The target is a YcfA family protein from Halobacteria.

Target sequence: MGRRRYSGEDVRKVLVNHGPFYVDRIRGDHYILRWEPPADHDSSSRTVPVPDHDDLSTGTLRAIGEQAGMKDFQAFLDWLDRNS

Starting nanobody, numbered sequentially along the chain: EVQLQASGGGFVQPGGSLRLSCAASGYLSSIDAVGWFRQAPGKEREFVSAIHILIDSDTYYADSVKGRFTISRDNSKNTVYLQMNSLRAEDTATYYCAPLNSPKRLGKTSYYGYWGQGTQVTVSS

The predicted pose of the binder on its target:
């Protein structure tokens, strides 16, 4: 059974526990997640603000997925469902 | 459950290239990452490279292969690839691929369970 609603806490925990991100800092009601690629990697670092809200909008989820480096939005949601 | 099968090994001269494939029996998106490992006779199995299935550019390499090997994925084909260039005699080994659901533990062979069959790469003059 797939989930239709996602909290910022769920998203943050999946990105940290099942992705390469760490919590860099908290800024207001947002957790600022960050990934720094290894030295000599041909990629820029990523910063992903995740609102600390109980029910993130679809637009917010899309923005988070894109900022995290995931182009397939449905795969991102499936990943959240599998790991929340 | 995803099962992974390594293939594409063979015989090659030093300086040559090979591309290994790691084909999944199910959706790659059901796991977090795929790791490549190798084991030469009489040696411990060692980490080679790893890739996250969803997060672009989230790739890792052992120091011994950086700049020579490139890991990639094609999720539409449920396959991860290891492009091996500038091969050396010390790259001779059986190569294995294995799934991981916690990419921050990459490079730790004790966290991979069943290894399945590998594919032999032999680099000789």
């Amino acid at each position: 059974m797939g989930r239709r609603r996602y909290s910022g806490e769920d998203v943050r925990k999946v990105l940290v526990n099942h992705g390469p991100f760490y919590v860099d800092r908290i800024r207001g009601d947002h957790y600022i997640l960050r990934w720094e690629p290894p030295a000599d990697h041909d990629s820029s670092s990523r910063t992903v603000p995740v609102p600390d809200h109980d029910d993130l909008s679809t637009g917010t989820l899309r923005a988070i997925g894109e900022q995290a480096g995931m182009k397939d939005f449905q795969a991102f949601l499936d990943w959240l469902d599998r790991n929340s | 459950e995803v099962q992974l099968q390594a293939s594409g090994g063979g015989f090659v001269q030093p300086g040559g290239s090979l591309r290994l494939s790691c084909a999944a029996s199910g959706y790659l998106s059901s796991i977090d990452a795929v790791g490549w490992f190798r084991q030469a006779p009489g040696k411990e199995r060692e980490f080679v490279s790893a890739i996250h299935i969803l997060i672009d550019s989230d790739t890792y390499y052992a120091d011994s292969v950086k700049g020579r090997f490139t890991i990639s994925r094609d999720n539409s084909k449920n396959t991860v690839y290891l492009q091996m260039n500038s091969l050396r005699a010390e790259d001779t080994a059986t190569y294995y691929c294995a799934p991981l659901n916690s990419p921050k533990r990459l490079g730790k062979t004790s966290y991979y369970g069943y290894w399945g069959q590998g594919t032999q790469v032999t680099v000789s003059s």

All structures and effects on binding described here are computed, not measured.

## Variant 1

The binder receives I55→F/N101→P. In CDR2, I55 rests against target P20 and M70, while N101 in CDR3 only grazes target H18. Predicted affinity falls. The model cannot place this variant reliably, so the bulkier ring and the loop-stiffening proline both remain possible causes.

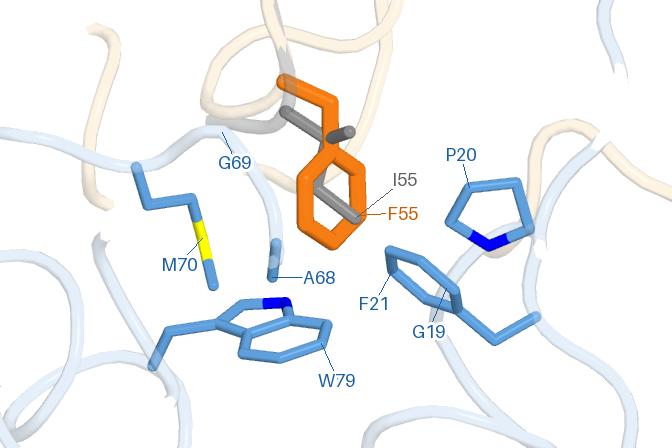
I55→F near target P20 and M70, with the old side chain gray, the new one orange and target residues blue. These views use one predicted model apiece and draw its polar contacts as dashes; the text goes by what most predictions agree on, which may be fewer bonds.

## Variant 2

D32→N/I55→Y/S102→I alters all three CDRs. D32 hydrogen-bonds to target H18 and W79, I55 contacts P20 and M70, and S102 brushes N17. The variant is expected to be a much weaker binder, and its placement is uncertain. Losing the charge at 32 or crowding position 55 could be responsible.

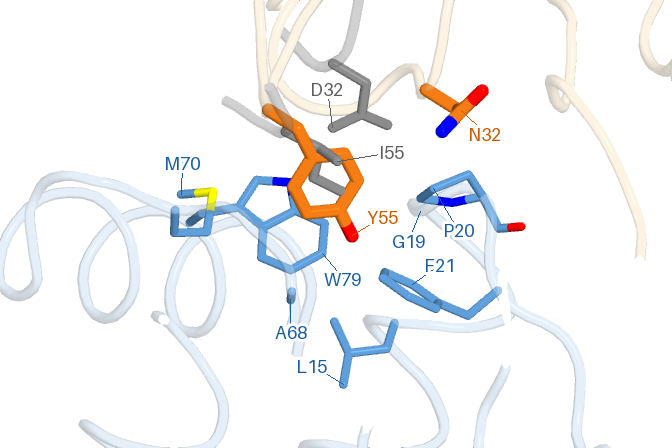
I55→Y/D32→N with target P20, M70 and W79.

## Variant 3

In S30→Y/D56→S/S57→F, the S30 backbone starts out bonded to target R82. D56 makes backbone hydrogen bonds with target R46 and G69 and a salt bridge with K71, and S57 bonds to H41 and S43. The variant comes out far behind in the prediction. No dependable complex emerges, perhaps because a polar stretch of CDR2 loses its charge and gains a large ring.

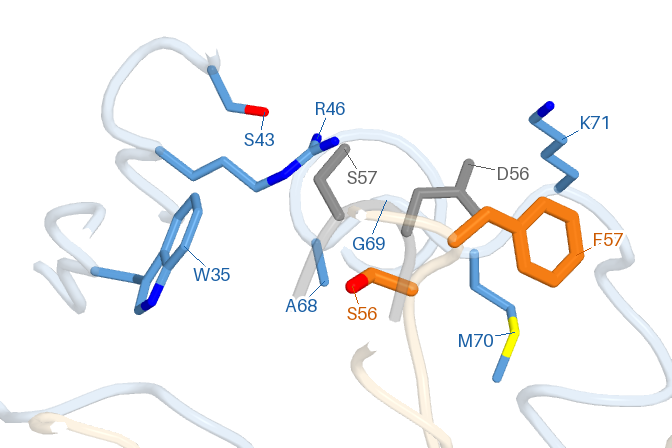
D56→S/S57→F with target S43, R46, G69 and K71.

## Variant 4

S30→I/L54→F/S57→R replaces the serines bonded to target R82, H41 and S43, and the leucine lying against M70 and W79. Binding is far less likely, by the model. The geometry is unresolved, though an arginine near target R46 could bring both crowding and charge repulsion.

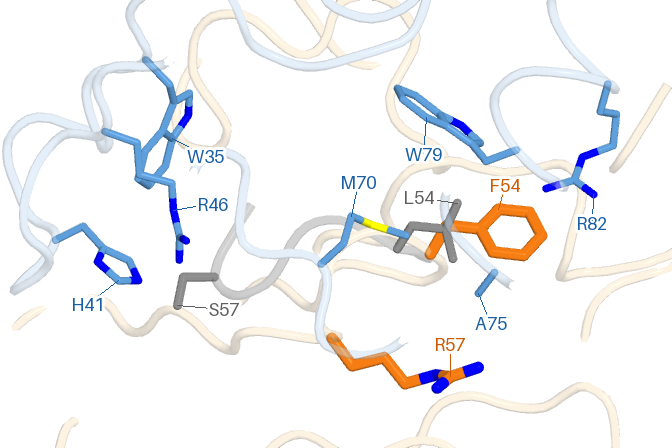
L54→F/S57→R with target H41, R46, M70 and W79.

## Variant 5

S30→P/I55→S changes a backbone contact with target R82 and a nonpolar contact with P20 and M70. Predicted affinity drops sharply, with no reliable binding mode. Proline restricts the backbone and serine offers little hydrophobic surface, so either could contribute.

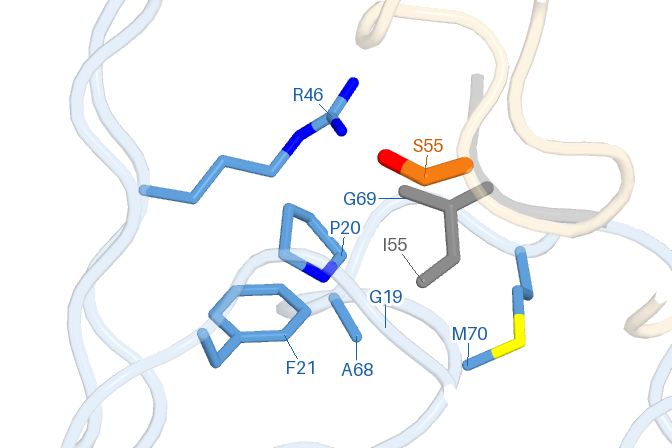
I55→S, laid onto the earlier design's pose, near target P20 and M70.

## Variant 6

The mutations are S57→H/D58→S/N101→R. S57 bonds to target H41 and S43, D58 lies against P20, and N101 skims H18. Together they are expected to reduce affinity greatly. The model finds no convincing arrangement, and the cause stays open.

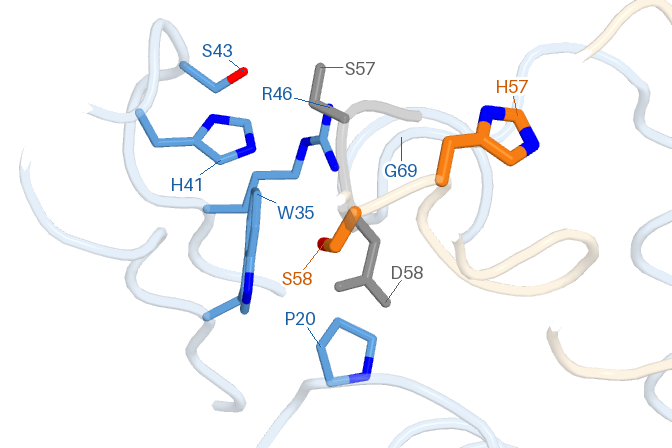
S57→H/D58→S, laid onto the earlier design's pose, with target P20, H41 and S43.

## Variant 7

S29→D/S30→Y/I55→A replaces both serines whose backbones bond to target R82, along with the isoleucine against P20 and M70. A much weaker binder is expected, and the complex is poorly defined. Alanine may leave too much of the hydrophobic patch uncovered, although the CDR1 mutations could matter as much.

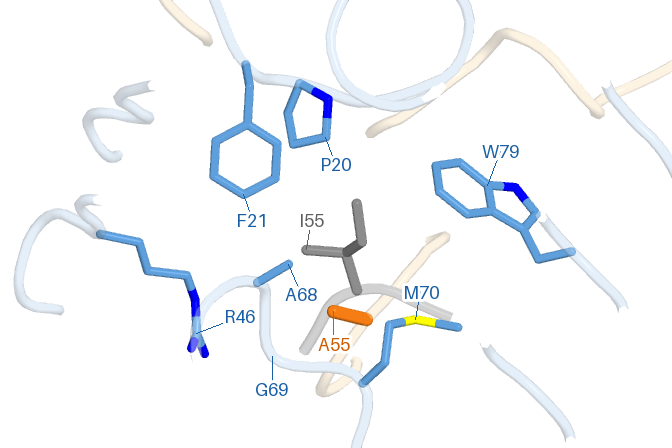
I55→A with target P20, M70 and W79.

## Variant 8

S57→N/K104→R makes two conservative swaps. S57 bonds to target H41 and S43, while K104 bonds to the backbone of V16 and F21 and leans on P20. Predicted affinity rises, and this becomes the running best.

N57 keeps the backbone bond to H41 and R104 stays against P20, but the other hydrogen bonds disappear. These contacts do not explain the gain, and neither mutation can be credited alone.

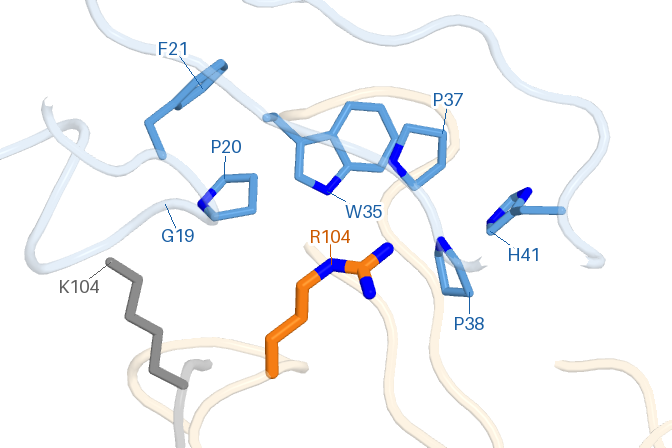
K104→R with target G19, P20 and F21.

## Variant 9

S30→D/N57→Q/T59→R is made on the new running best, where S30 bonds to target R82, and N57 and T59 both bond to H41. It comes out behind in the prediction.

D30 now only grazes R82, and Q57 makes glancing contact with W35, H41, S43 and R46. R59 reaches H41 through its backbone. The lost backbone bonds at 30 and 57 probably contribute, and placing an acid near R82 does not secure a salt bridge.

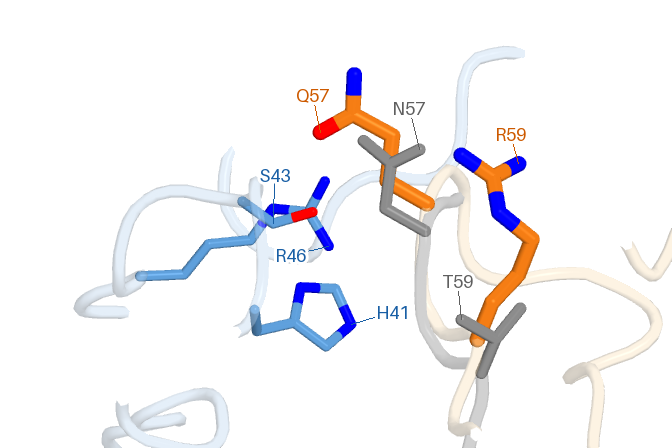
N57→Q/T59→R with target H41, S43 and R46.

## Variant 10

S30→D/I31→V/R104→Y involves the S30 bond to target R82, a faint contact of I31 with the same arginine, and the contact of R104 with P20. The variant is much less likely to bind, by the model, which cannot settle its position. Tyrosine may substitute poorly for a flexible, charged side chain, but D30 is also a suspect.

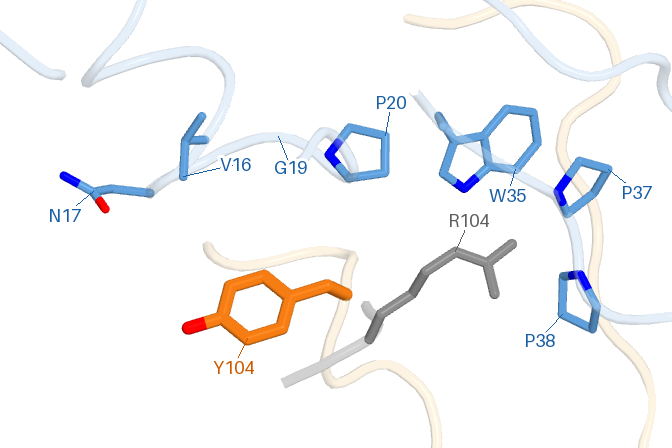
R104→Y with target V16, N17 and P20.

## Variant 11

In L54→I/R104→L, the original leucine touches target M70 and W79, and the arginine touches P20. Predicted affinity falls steeply, and no trustworthy structure results. This second setback on replacing R104 hints that a long, basic residue matters there, though neither variant isolates it.

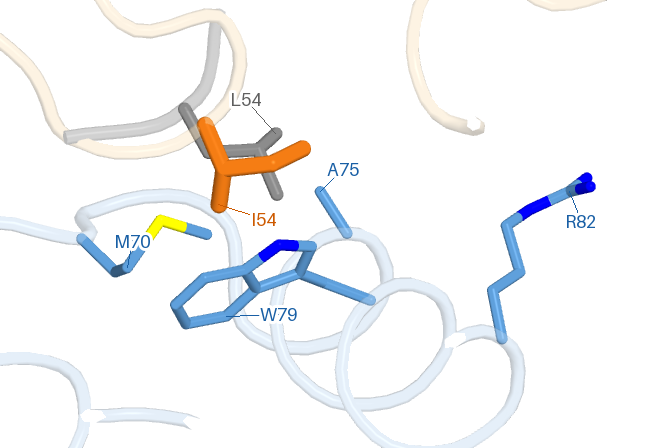
L54→I with target M70, A75 and W79.

## Variant 12

D32→Y/L54→Y/D56→E changes the aspartate bonded to target H18 and W79, the leucine against M70 and W79, and the aspartate paired with K71. It comes out far behind in the prediction. The binding mode is uncertain, but two tyrosines may overcrowd the surface around W79.

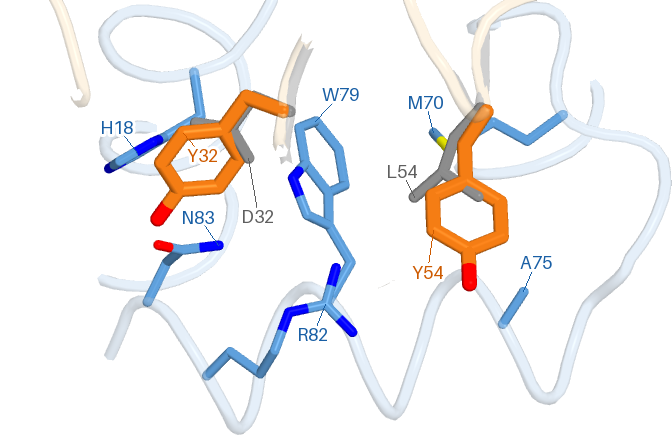
D32→Y/L54→Y, laid onto the earlier design's pose, with target H18, M70 and W79.

## Variant 13

Next is S29→N/S102→T/R105→F. The S29 backbone bonds to target R82, S102 brushes G19, and R105 bonds to the N17 backbone. The set is expected to reduce affinity severely and yields no credible complex. Phenylalanine cannot donate a side-chain hydrogen bond as arginine does, which may be part of the cost.

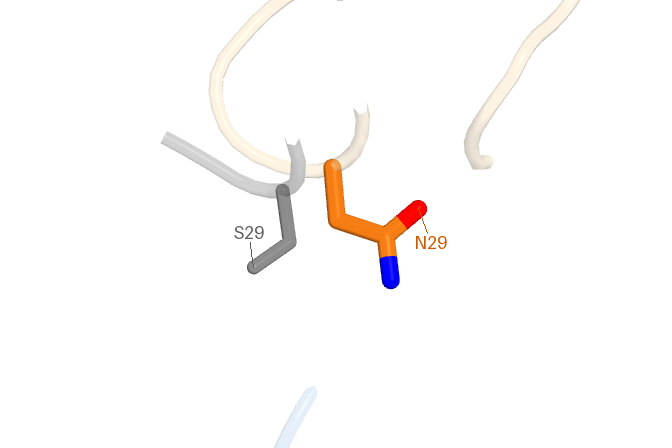
S29→N, with no target residue close enough to be drawn.

## Variant 14

S29→R/S30→Q/L54→V enlarges the serines bonded to target R82 and shortens the leucine against M70 and W79. This is expected to be a far weaker binder, with an undetermined orientation. Valine may reach the hydrophobic surface less well, and the larger residues may disturb CDR1.

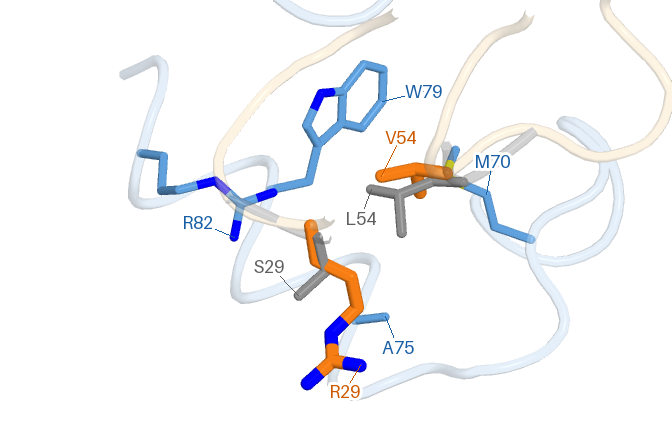
L54→V/S29→R with target M70, W79 and R82.

## Variant 15

The binder receives D56→E/D58→V/P103→I. D56 has backbone bonds with target R46 and G69 and a salt bridge with K71, D58 sits against P20, and P103 has no steady contact in the running best. Predicted affinity rises substantially, making this the new running best.

E56 keeps the backbone bonds and lies against G69 and K71, without the salt bridge. V58 contacts both P20 and W35, I103 also reaches P20, and the unchanged I55 gains G69 and W79. Covering the nonpolar rings of P20 and W35 with aliphatic side chains is a plausible reason, although the three mutations share the credit. The gain also suggests that the tyrosines, more than E56, hurt variant 12.

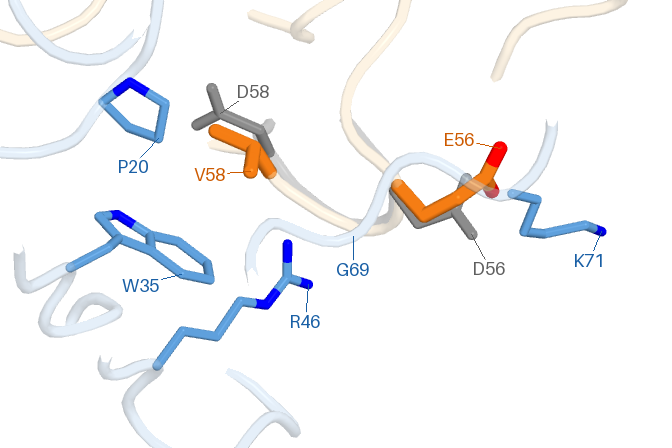
D56→E/D58→V with target P20, W35, R46, G69 and K71.

## Variant 16

L54→I/I55→L/L106→Y builds on that design. L54 touches target M70 and W79, I55 touches P20, G69, M70 and W79, and L106 has no lasting contact. The variant is expected to be a stronger binder and takes over as the running best.

I54 now meets A75, F76 and W79, while L55 meets A68, M70 and W79. Y106 makes no steady contact either. Elsewhere, binder D32 gains a salt bridge with R82, and the S30 and N101 backbones bond to R82 and H18 respectively, while R104 leaves P20. Exchanging the branching at 54 and 55 may seat the loop better against the target's helices. Since I54 was also in variant 11, that loss may reflect L104 or the different neighbors.

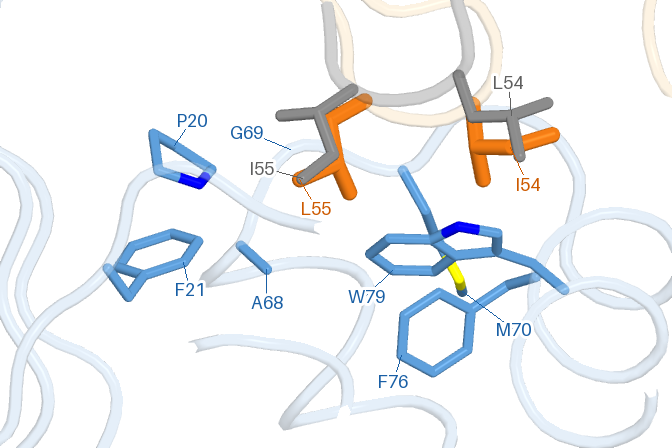
I55→L/L54→I with target A68, M70, F76 and W79.

## Variant 17

In the running best, D32 bonds to target H18, W79 and N83 and pairs with R82, I54 contacts A75, F76 and W79, and I103 covers G19 and P20. With D32→G/I54→V/I103→M, predicted affinity falls.

G32 only skims W79, V54 loses A75, and M103 keeps the same partners. Binder S29, S102 and R104 also lose hydrogen bonds to R82, N17 and F21 respectively. Removal of the aspartate's polar network is the likeliest cause, with the shorter valine perhaps adding to it.

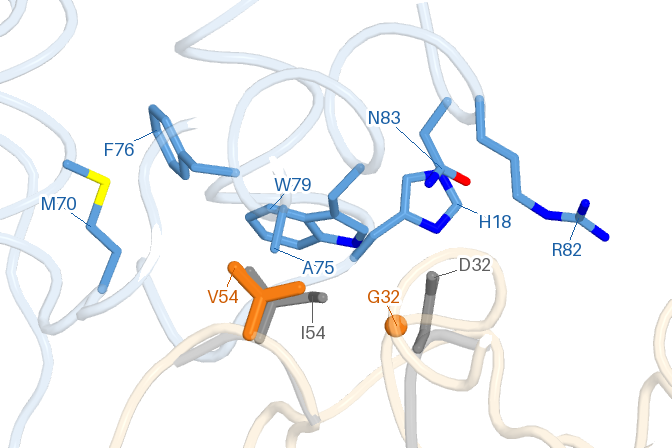
I54→V/D32→G with target H18, A75, W79, R82 and N83.

## Variant 18

H52→S/L55→I/N57→G is made on the same running best. H52 bonds to the target H18 backbone and rests on W79, L55 contacts A68, M70 and W79, and the N57 backbone bonds to H41. The variant comes out far behind in the prediction.

S52 has no steady contact, I55 trades A68 for P20 and G69, and G57 keeps the H41 bond. Binder I54 gains M70 and S102 gains H18, but D32 and N101 lose their bonds to H18, and S30 its bond to R82. Because I55 served in earlier running bests, the missing histidine is the leading suspect, though glycine may also loosen the loop.

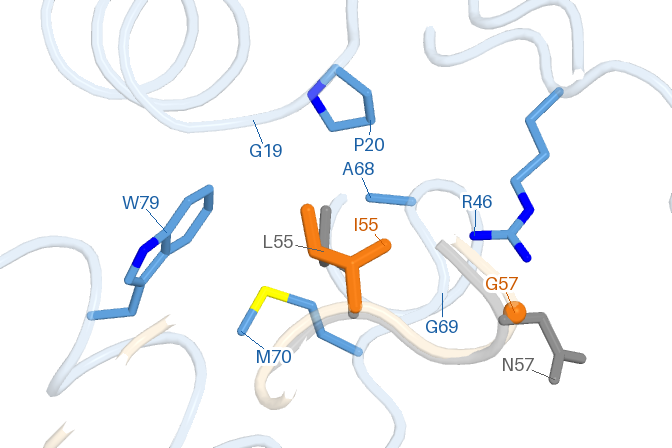
L55→I/N57→G with target P20, A68, G69, M70 and W79.

## What the predictions favor

Variant 16 is the overall best, with a confidently modelled interface and a predicted affinity far above the start. It carries L54→I/I55→L/D56→E/S57→N/D58→V/P103→I/K104→R/L106→Y.

Final sequence: EVQLQASGGGFVQPGGSLRLSCAASGYLSSIDAVGWFRQAPGKEREFVSAIHIILENVTYYADSVKGRFTISRDNSKNTVYLQMNSLRAEDTATYYCAPLNSIRRYGKTSYYGYWGQGTQVTVSS

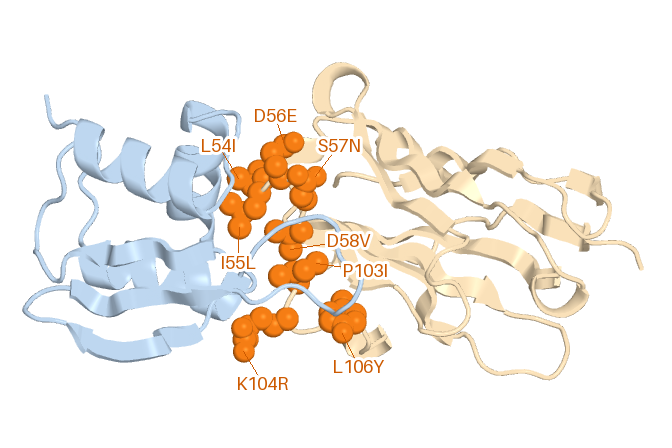
The final complex, with the target pale blue, the binder pale orange and side chains that differ from the start as orange spheres.

The predictions favor medium-sized aliphatic side chains over two nonpolar patches. Binder I54 and L55 cover the target surface formed by A68, M70, A75, F76 and W79. Binder V58 and I103 cover target P20, with V58 extending to W35 and framework Y60 contacting W35 and P38.

Polar contacts surround these patches. The model favors aspartate at binder position 32, facing target H18, W79, R82 and N83, and histidine at 52, bridging H18 and W79. The binder backbone at 29 to 31 holds R82, that of E56 holds R46 and G69, and a compact polar N57 joins T59 at H41. The K71 salt bridge appears dispensable. In CDR3, N101 and S102 bond to target H18 and N17, and a long, basic residue at 104 reaches the F21 backbone.

The mutations to avoid are aromatic or smaller residues at binder positions 54 and 55, bulky ones at 57, hydrophobic ones at 104, and replacement of S29, S30, D32 or H52. Each appears only in variants with lower predicted affinity, but always alongside other mutations, so no individual penalty is established.